# A nanobody interface on a bacterial DUF2023 protein

The surface this nanobody covers on its target, a bacterial DUF2023 domain-containing protein, spans two helices, a short loop and a β-strand. It mixes nonpolar side chains with polar and charged ones.

Target sequence: MKVLAHHIYEYKKGLRSLVLHTLDASYEAEAVRRLERNNISYLIRRVNKRKINIFFGNKACVHVVTSFGDKPLNAFTPEEDFILGIMLGYNRTEQCKRYLARKEIFEIEAETARDLSFLPSGSLEKTG

Starting nanobody: EVQLVESGGRLVRTGGSLRLSCAASGYTSNTYLMGWFRQAPGKEREVVAAISLFSGSTWYADSVKGRFTISRDNAKNTVYLQMNSLKPEDTAVYYCARTPYYSPGDTDPAYYNYWGQGTQVTVSS

The two are predicted to dock like this:
């Protein structure tokens, strides 16, 4: 909860337009109450039984994330992942490099699936 | 799939009262805002009132403040609109709506994802 309070402070100072904060699901009620008391737009996405992702900040940014659909972050397309990284205020050059790398991996996996020789590999950041 | 069903609309005289209900059925997931909207003949749909399903915080259009009250019953998955001191200008189809994210003061119907079929309220002079 200290981390959430700091993120709210950063948003209110204008340092961030969108915040992504991962939180134990047991804290959802308190987090939502704090965001509502501060008149901050937010979206909740379930990660698993114990964790949630809170996207909060500018209404337009929250709406854009909502438009990607209810899916885990690792299912984002390279384009969606890039848009998110830019909205979160990550380094633009590093996000461009990440996009190019993910675009190549995404294209290679699509080609492999069509060739019917595809064998899945374990990767936390693999996209389909 | 979430379904919203409004009920309670009918004909009433000026100065009368009505209570509208919006029952949610099916699987309900992370929806944090419900609103009542209305659409009079020949006019655009406008927000009437909204409530946070989590905190119970409420918001009202200026035209209905002091006359209408939004409330909820979480055990029944139902939101209510108590309408008092009704005027002919309140004649409209009333819709309830929900959105998967919270945005304070959001009056734009384009940001609401789930809508009921509407219930007619007619206020005779």
């Amino acid at each position: 909860m200290k981390v959430l309070a700091h993120h709210i402070y950063e948003y209110k100072k204008g340092l961030r337009s969108l915040v992504l904060h991962t939180l134990d699901a047991s804290y959802e009620a308190e987090a939502v109450r704090r965001l509502e008391r501060n008149n901050i737009s937010y979206l909740i996405r379930r990660v698993n039984k114990r964790k949630i992702n809170i996207f909060f900040g500018n209404k337009a940014c929250v709406h854009v994330v909502t438009s990607f659909g209810d899916k885990p972050l690792n299912a984002f397309t390279p384009e969606e992942d890039f848009i998110l990284g830019i909205m979160l205020g990550y380094n633009r050059t590093e996000q461009c490099k990440r996009y190019l790398a993910r675009k190549e991996i995404f294209e290679i996996e699509a080609e492999t699936a069509r060739d019917l020789s595809f064998l899945p590999s374990g990767s936390l950041e693999k996209t389909g | 799939e979430v379904q919203l069903v409004e009920s309670g609309g009918r004909l009433v005289r000026t100065g009368g009262s009505l209570r509208l209900s919006c029952a949610a059925s099916g699987y309900t997931s992370n929806t944090y805002l419900m609103g009542w909207f209305r659409q009079a003949p020949g006019k655009e749909r406008e927000v009437v009132a909204a409530i946070s399903l989590f905190s119970g915080s409420t918001w009202y259009a200026d035209s209905v403040k002091g006359r209408f009250t939004i409330s909820r019953d979480n055990a029944k998955n139902t939101v209510y609109l108590q309408m008092n001191s009704l005027k002919p200008e309140d004649t409209a189809v009333y819709y309830c709506a929900r959105t998967p994210y919270y945005s304070p003061g959001d009056t734009d119907p384009a940001y609401y994802n789930y809508w009921g079929q509407g219930t007619q309220v007619t206020v005779s002079s």

Each candidate is made from, and compared with, the parent sequence, meaning the best design so far. All structures and outcomes are computed predictions, untested by experiment. Residues are numbered sequentially along each chain, without an antibody numbering scheme.

## CDR3 at the target's loop and strand

P104T is likely a setback. The binder's P104 rests against target N39 and S41, whereas the threonine variant cannot be placed reliably. Proline restricts the backbone and may hold CDR3 in a shape that suits this loop.

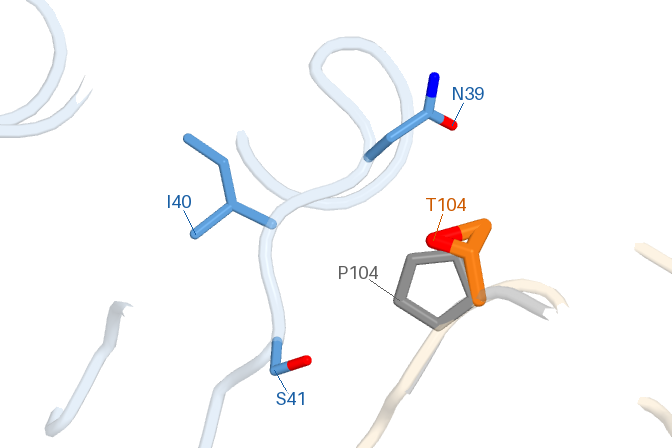
P104T, with the old side chain gray, the new one orange and target N39, I40 and S41 blue. Dashes in these pictures mark polar contacts in a single prediction; the text goes by what most predictions agree on, which may be fewer bonds.

For Y102L, the predicted effect on binding is unfavorable. The binder's Y102 lies against target E36 and Y42, and its backbone hydrogen-bonds to that of Y42. With leucine, no dependable binding geometry emerges. Leucine offers the same backbone groups, so the loss probably stems from the missing phenol side chain.

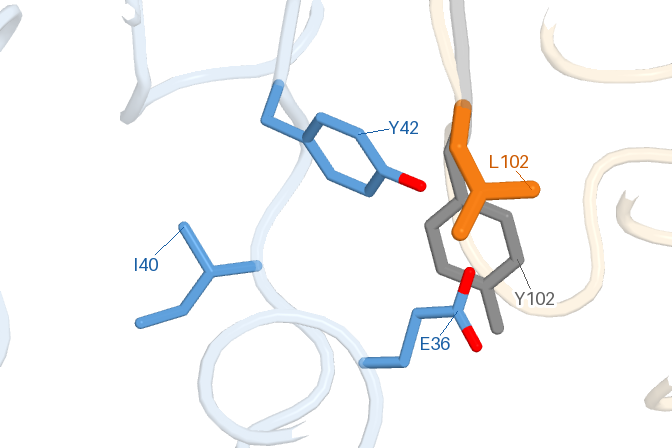
Y102L beside target E36, I40 and Y42.

## CDR2 and CDR3 on the helices

Predicted binding after S55L with P100N is improved. In CDR2, S55 hydrogen-bonds to target E36, while leucine instead packs against R33 and E36, plausibly using the nonpolar stems of these charged side chains. In CDR3, P100 sits against target T66, while asparagine only grazes L43 and T66.

Elsewhere, the binder's F54 gains contact with target R33, and its Y32 loses a hydrogen bond to target E28. Better helix packing may outweigh the losses, but neither change can be credited alone. Both enter the parent sequence.

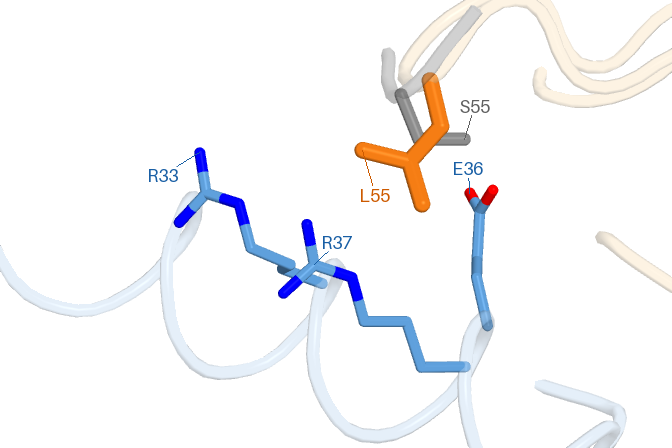
S55L beside target R33, E36 and R37.

With D106Y, the resulting nanobody is predicted to be a far looser binder than the parent sequence. Its D106 forms a salt bridge with target K59, and the tyrosine variant has no trustworthy placement. A bulky, neutral ring cannot replace that charge pairing, which may explain the loss.

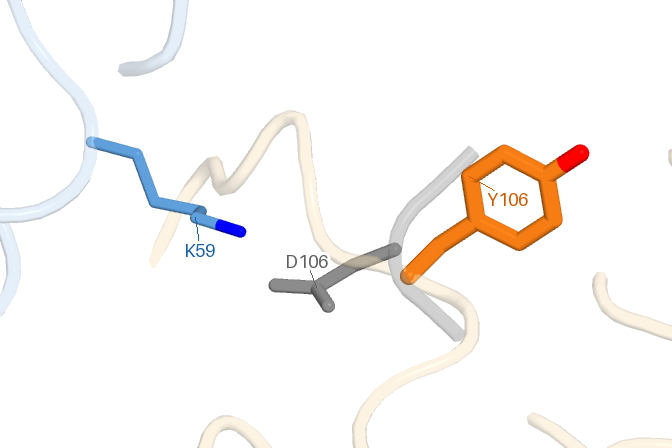
D106Y near target K59, with the variant laid onto the parent's pose.

Y101F makes the nanobody bind better in the model. The binder's Y101 packs against target L43, V62, H63 and T66 and hydrogen-bonds to H63. Phenylalanine keeps the packing without the bond. On this largely nonpolar patch, the hydroxyl may cost more to strip of water than its bond repays. F101 is carried forward.

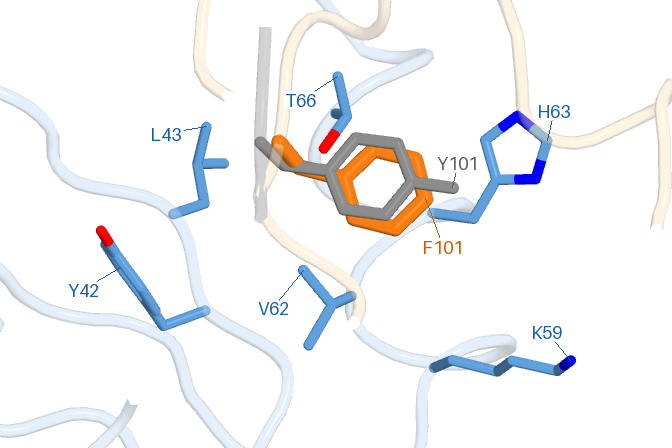
Y101F among target L43, V62, H63 and T66.

## Aromatic contacts around the strand

Judged against the parent sequence, the candidate combining Y32M and Y102R has a much looser predicted hold. In the parent, both tyrosines touch target Y42. The binder's Y32, in CDR1, also hydrogen-bonds to the backbone of target I44, while its Y102 meets target E36. Flexible chains replace both rings and the pose becomes uncertain, leaving each change's share unresolved.

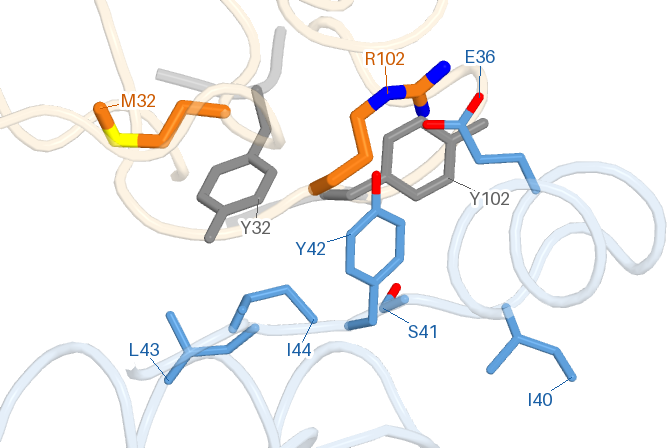
Y32M and Y102R near target E36, Y42 and I44.

F101L is likely a large setback. The binder's F101 spans target L43, V62, H63 and T66, but leucine yields no convincing complex. Since tyrosine and phenylalanine both fit here, the patch appears to need the breadth of a ring as well as nonpolar character.

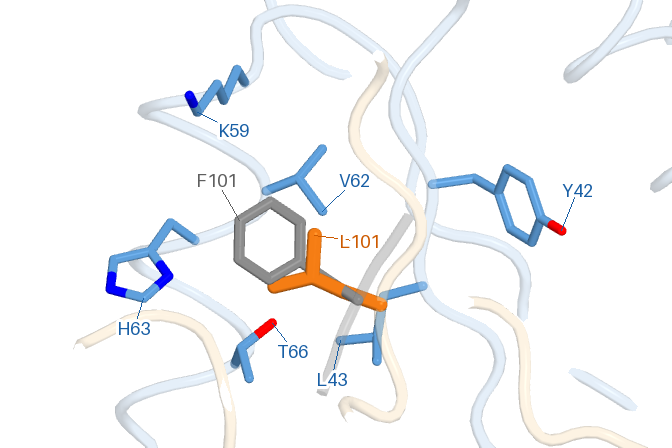
F101L among target L43, V62, H63 and T66.

For Y102K, the computed verdict on binding is strongly unfavorable. The tyrosine's packing against target E36 and Y42 gives way to an unreliable pose. Lysine might seem a natural partner for acidic E36, but a possible charge pair apparently cannot substitute for a flat packing surface.

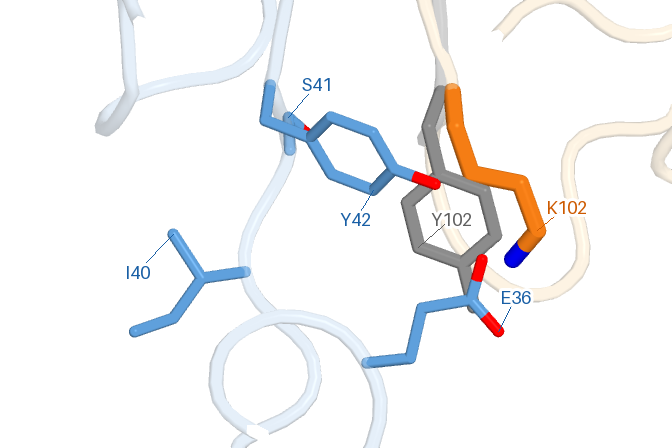
Y102K beside target E36, I40 and Y42.

## The first helix and adjoining loop

Predicted binding after F54I with P104N is sharply reduced. In the parent sequence, F54 covers target A29, V32 and E36, and P104 meets target N39 and S41. The candidate cannot be positioned with confidence. Reduced helix coverage, a more flexible CDR3, or both could be responsible.

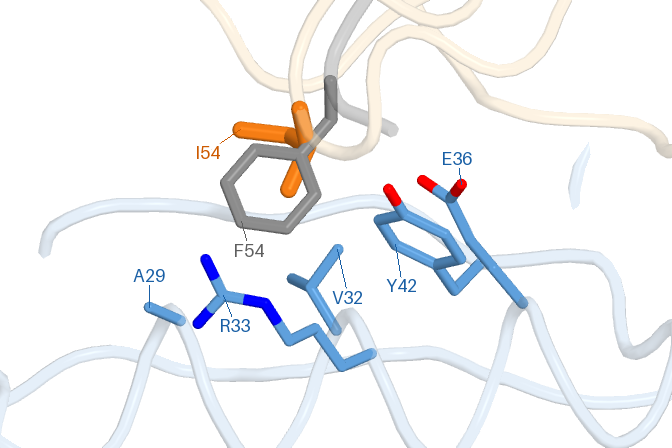
F54I against target A29, V32, R33 and E36.

P104H and D106P together produce a nanobody expected to bind far more loosely than the parent sequence. They remove the proline beside target N39 and S41 and the carboxylate paired with K59, and no credible arrangement results. The new proline may also constrain CDR3 awkwardly, although these effects cannot be separated.

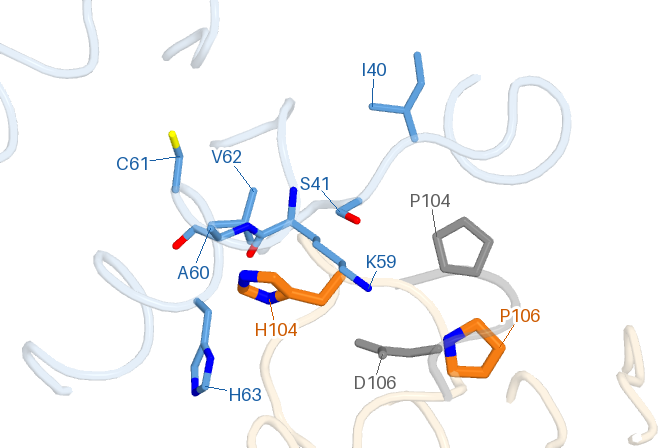
P104H and D106P laid onto the parent's pose, near target I40, S41, K59 and H63.

## Polar contacts on the strand and second helix

Y32N makes the nanobody bind much worse in the model. The binder's Y32 packs against target Y42 and hydrogen-bonds to the backbone of I44. Asparagine replaces these interactions with a hydrogen bond to Y42. The short amide seems unable to match tyrosine's combination of reach and packing.

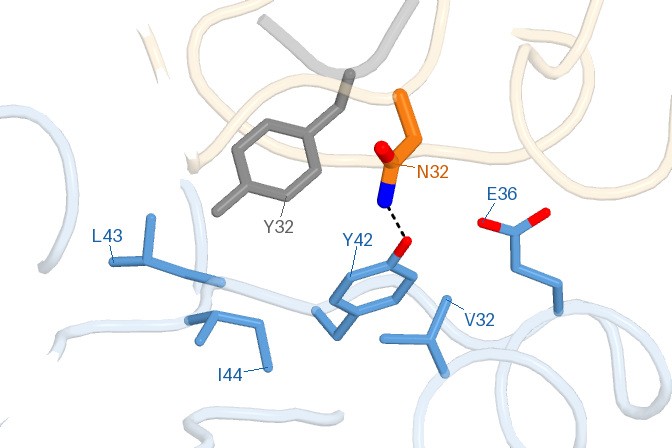
Y32N beside target Y42, L43 and I44.

Judged against the parent sequence, the D106E candidate's predicted hold is far firmer. Both acids form a salt bridge with target K59, so the contacts alone do not explain the gain. Glutamate's extra methylene may let the charges meet with less strain. E106 joins the parent sequence.

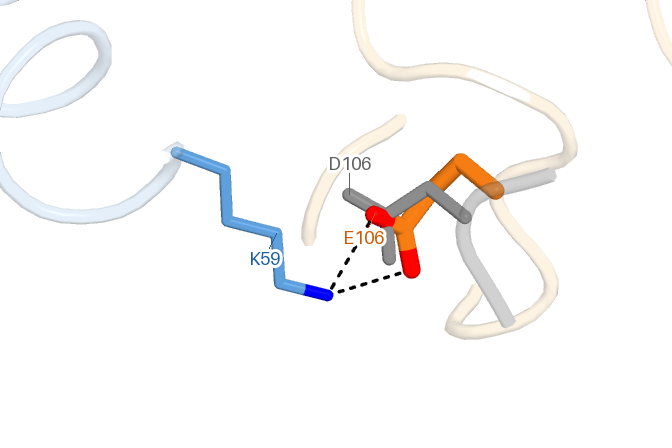
D106E beside target K59.

## Around target E36

Y102R is likely a major setback. In the current parent sequence, Y102 touches target E36, I40 and Y42 and retains its backbone bond to Y42. Arginine leaves the binding geometry unresolved. Here the penalty appears with the binder's Y32 intact, so it does not require Y32M.

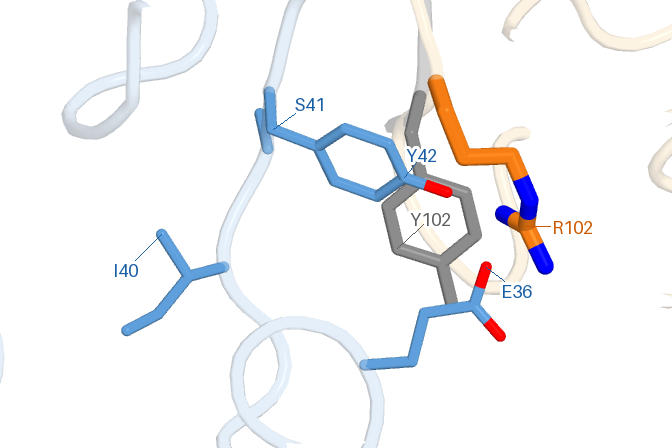
Y102R beside target E36, I40 and Y42.

For L55Y with E106T, the predicted effect on binding is strongly unfavorable. The binder's L55 now touches only target E36, whereas tyrosine packs against R33, E36 and R37 and hydrogen-bonds to R37. Threonine, however, gives up the salt bridge and scarcely reaches target K59. The binder's S103 gains a hydrogen bond to target S41 and contact with K59.

The lost charge pair plausibly outweighs these additions, consistent with D106Y, but the effect of L55Y alone is unknown.

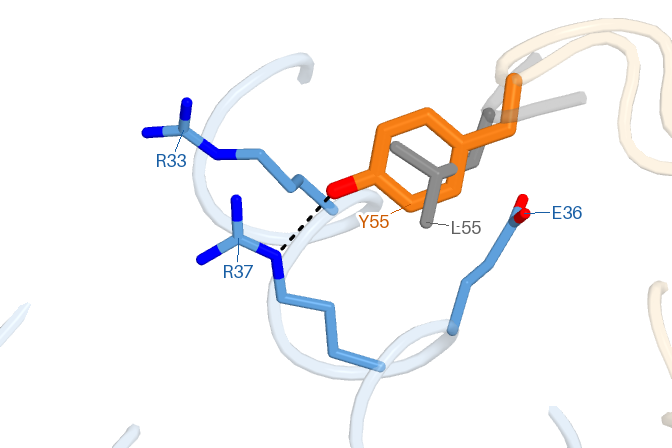
L55Y beside target R33, E36 and R37.

Predicted binding after Y102K, now in the parent sequence carrying E106, is greatly reduced. Tyrosine's contacts with target E36, I40 and Y42 give way to an uncertain placement. Together with the leucine and arginine results, this suggests that neither aliphatic bulk nor positive charge replaces the ring.

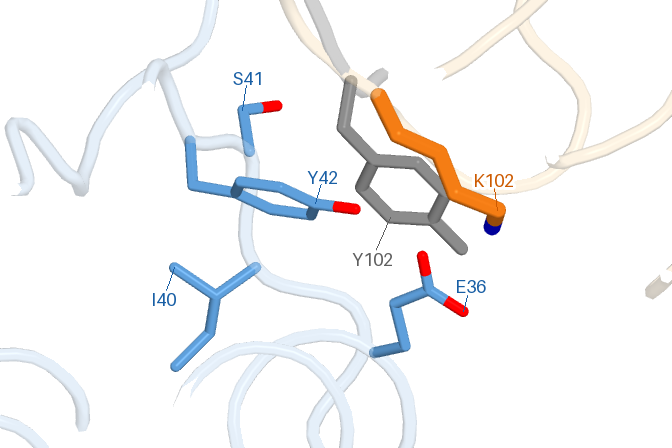
Y102K near target E36, I40, S41 and Y42.

With S52Y, the resulting nanobody is modelled as a far looser binder than the parent sequence. Its S52, in CDR2, hydrogen-bonds to target E36, while tyrosine makes no consistent contact with the target. Both carry a hydroxyl, but the ring probably puts it too far from the binder's backbone to make the same bond.

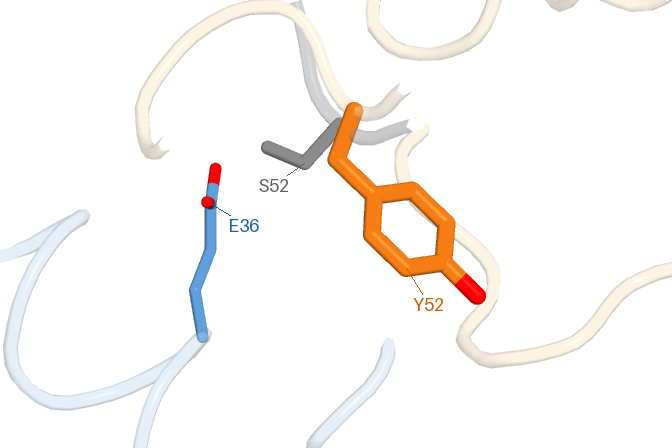
S52Y near target E36.

## The interface as a whole

The best design in the series carries S55L, P100N, Y101F and D106E. It is predicted to bind far better than the starting nanobody, and its interface is modelled with confidence.

Final sequence: EVQLVESGGRLVRTGGSLRLSCAASGYTSNTYLMGWFRQAPGKEREVVAAISLFLGSTWYADSVKGRFTISRDNAKNTVYLQMNSLKPEDTAVYYCARTNFYSPGETDPAYYNYWGQGTQVTVSS

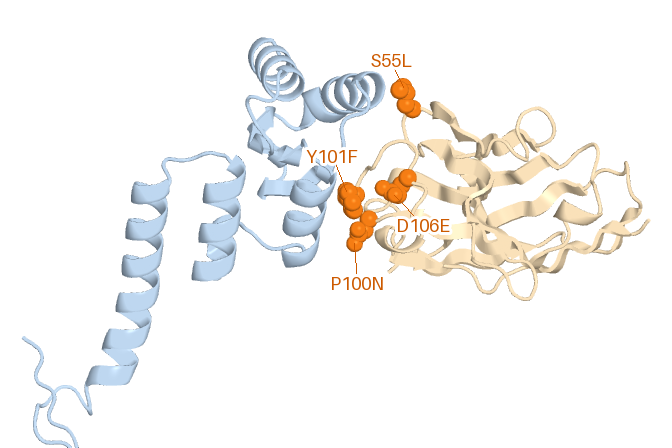
The final complex, with the target pale blue, the binder pale orange and side chains that differ from the start as orange spheres.

The predictions favor an aromatic center on the binder: Y32 and Y102 along the target's strand, and F101 on the patch formed by target L43, V62, H63 and T66. Around it, they favor an acid at 106, preferably glutamate, facing target K59; proline at 104 against the target's loop; and a small hydrogen-bonding serine at 52 facing target E36.

The binder's F54 and L55 add nonpolar packing on the first helix, although these positions, like 100, change only in pairs. Its Y111 rests against target K59 and H63 and is never varied. The changes to avoid, according to these predictions, are replacing the central rings with aliphatic, short polar or basic side chains, removing the proline at 104 or the charge at 106, and putting a bulky ring at 52.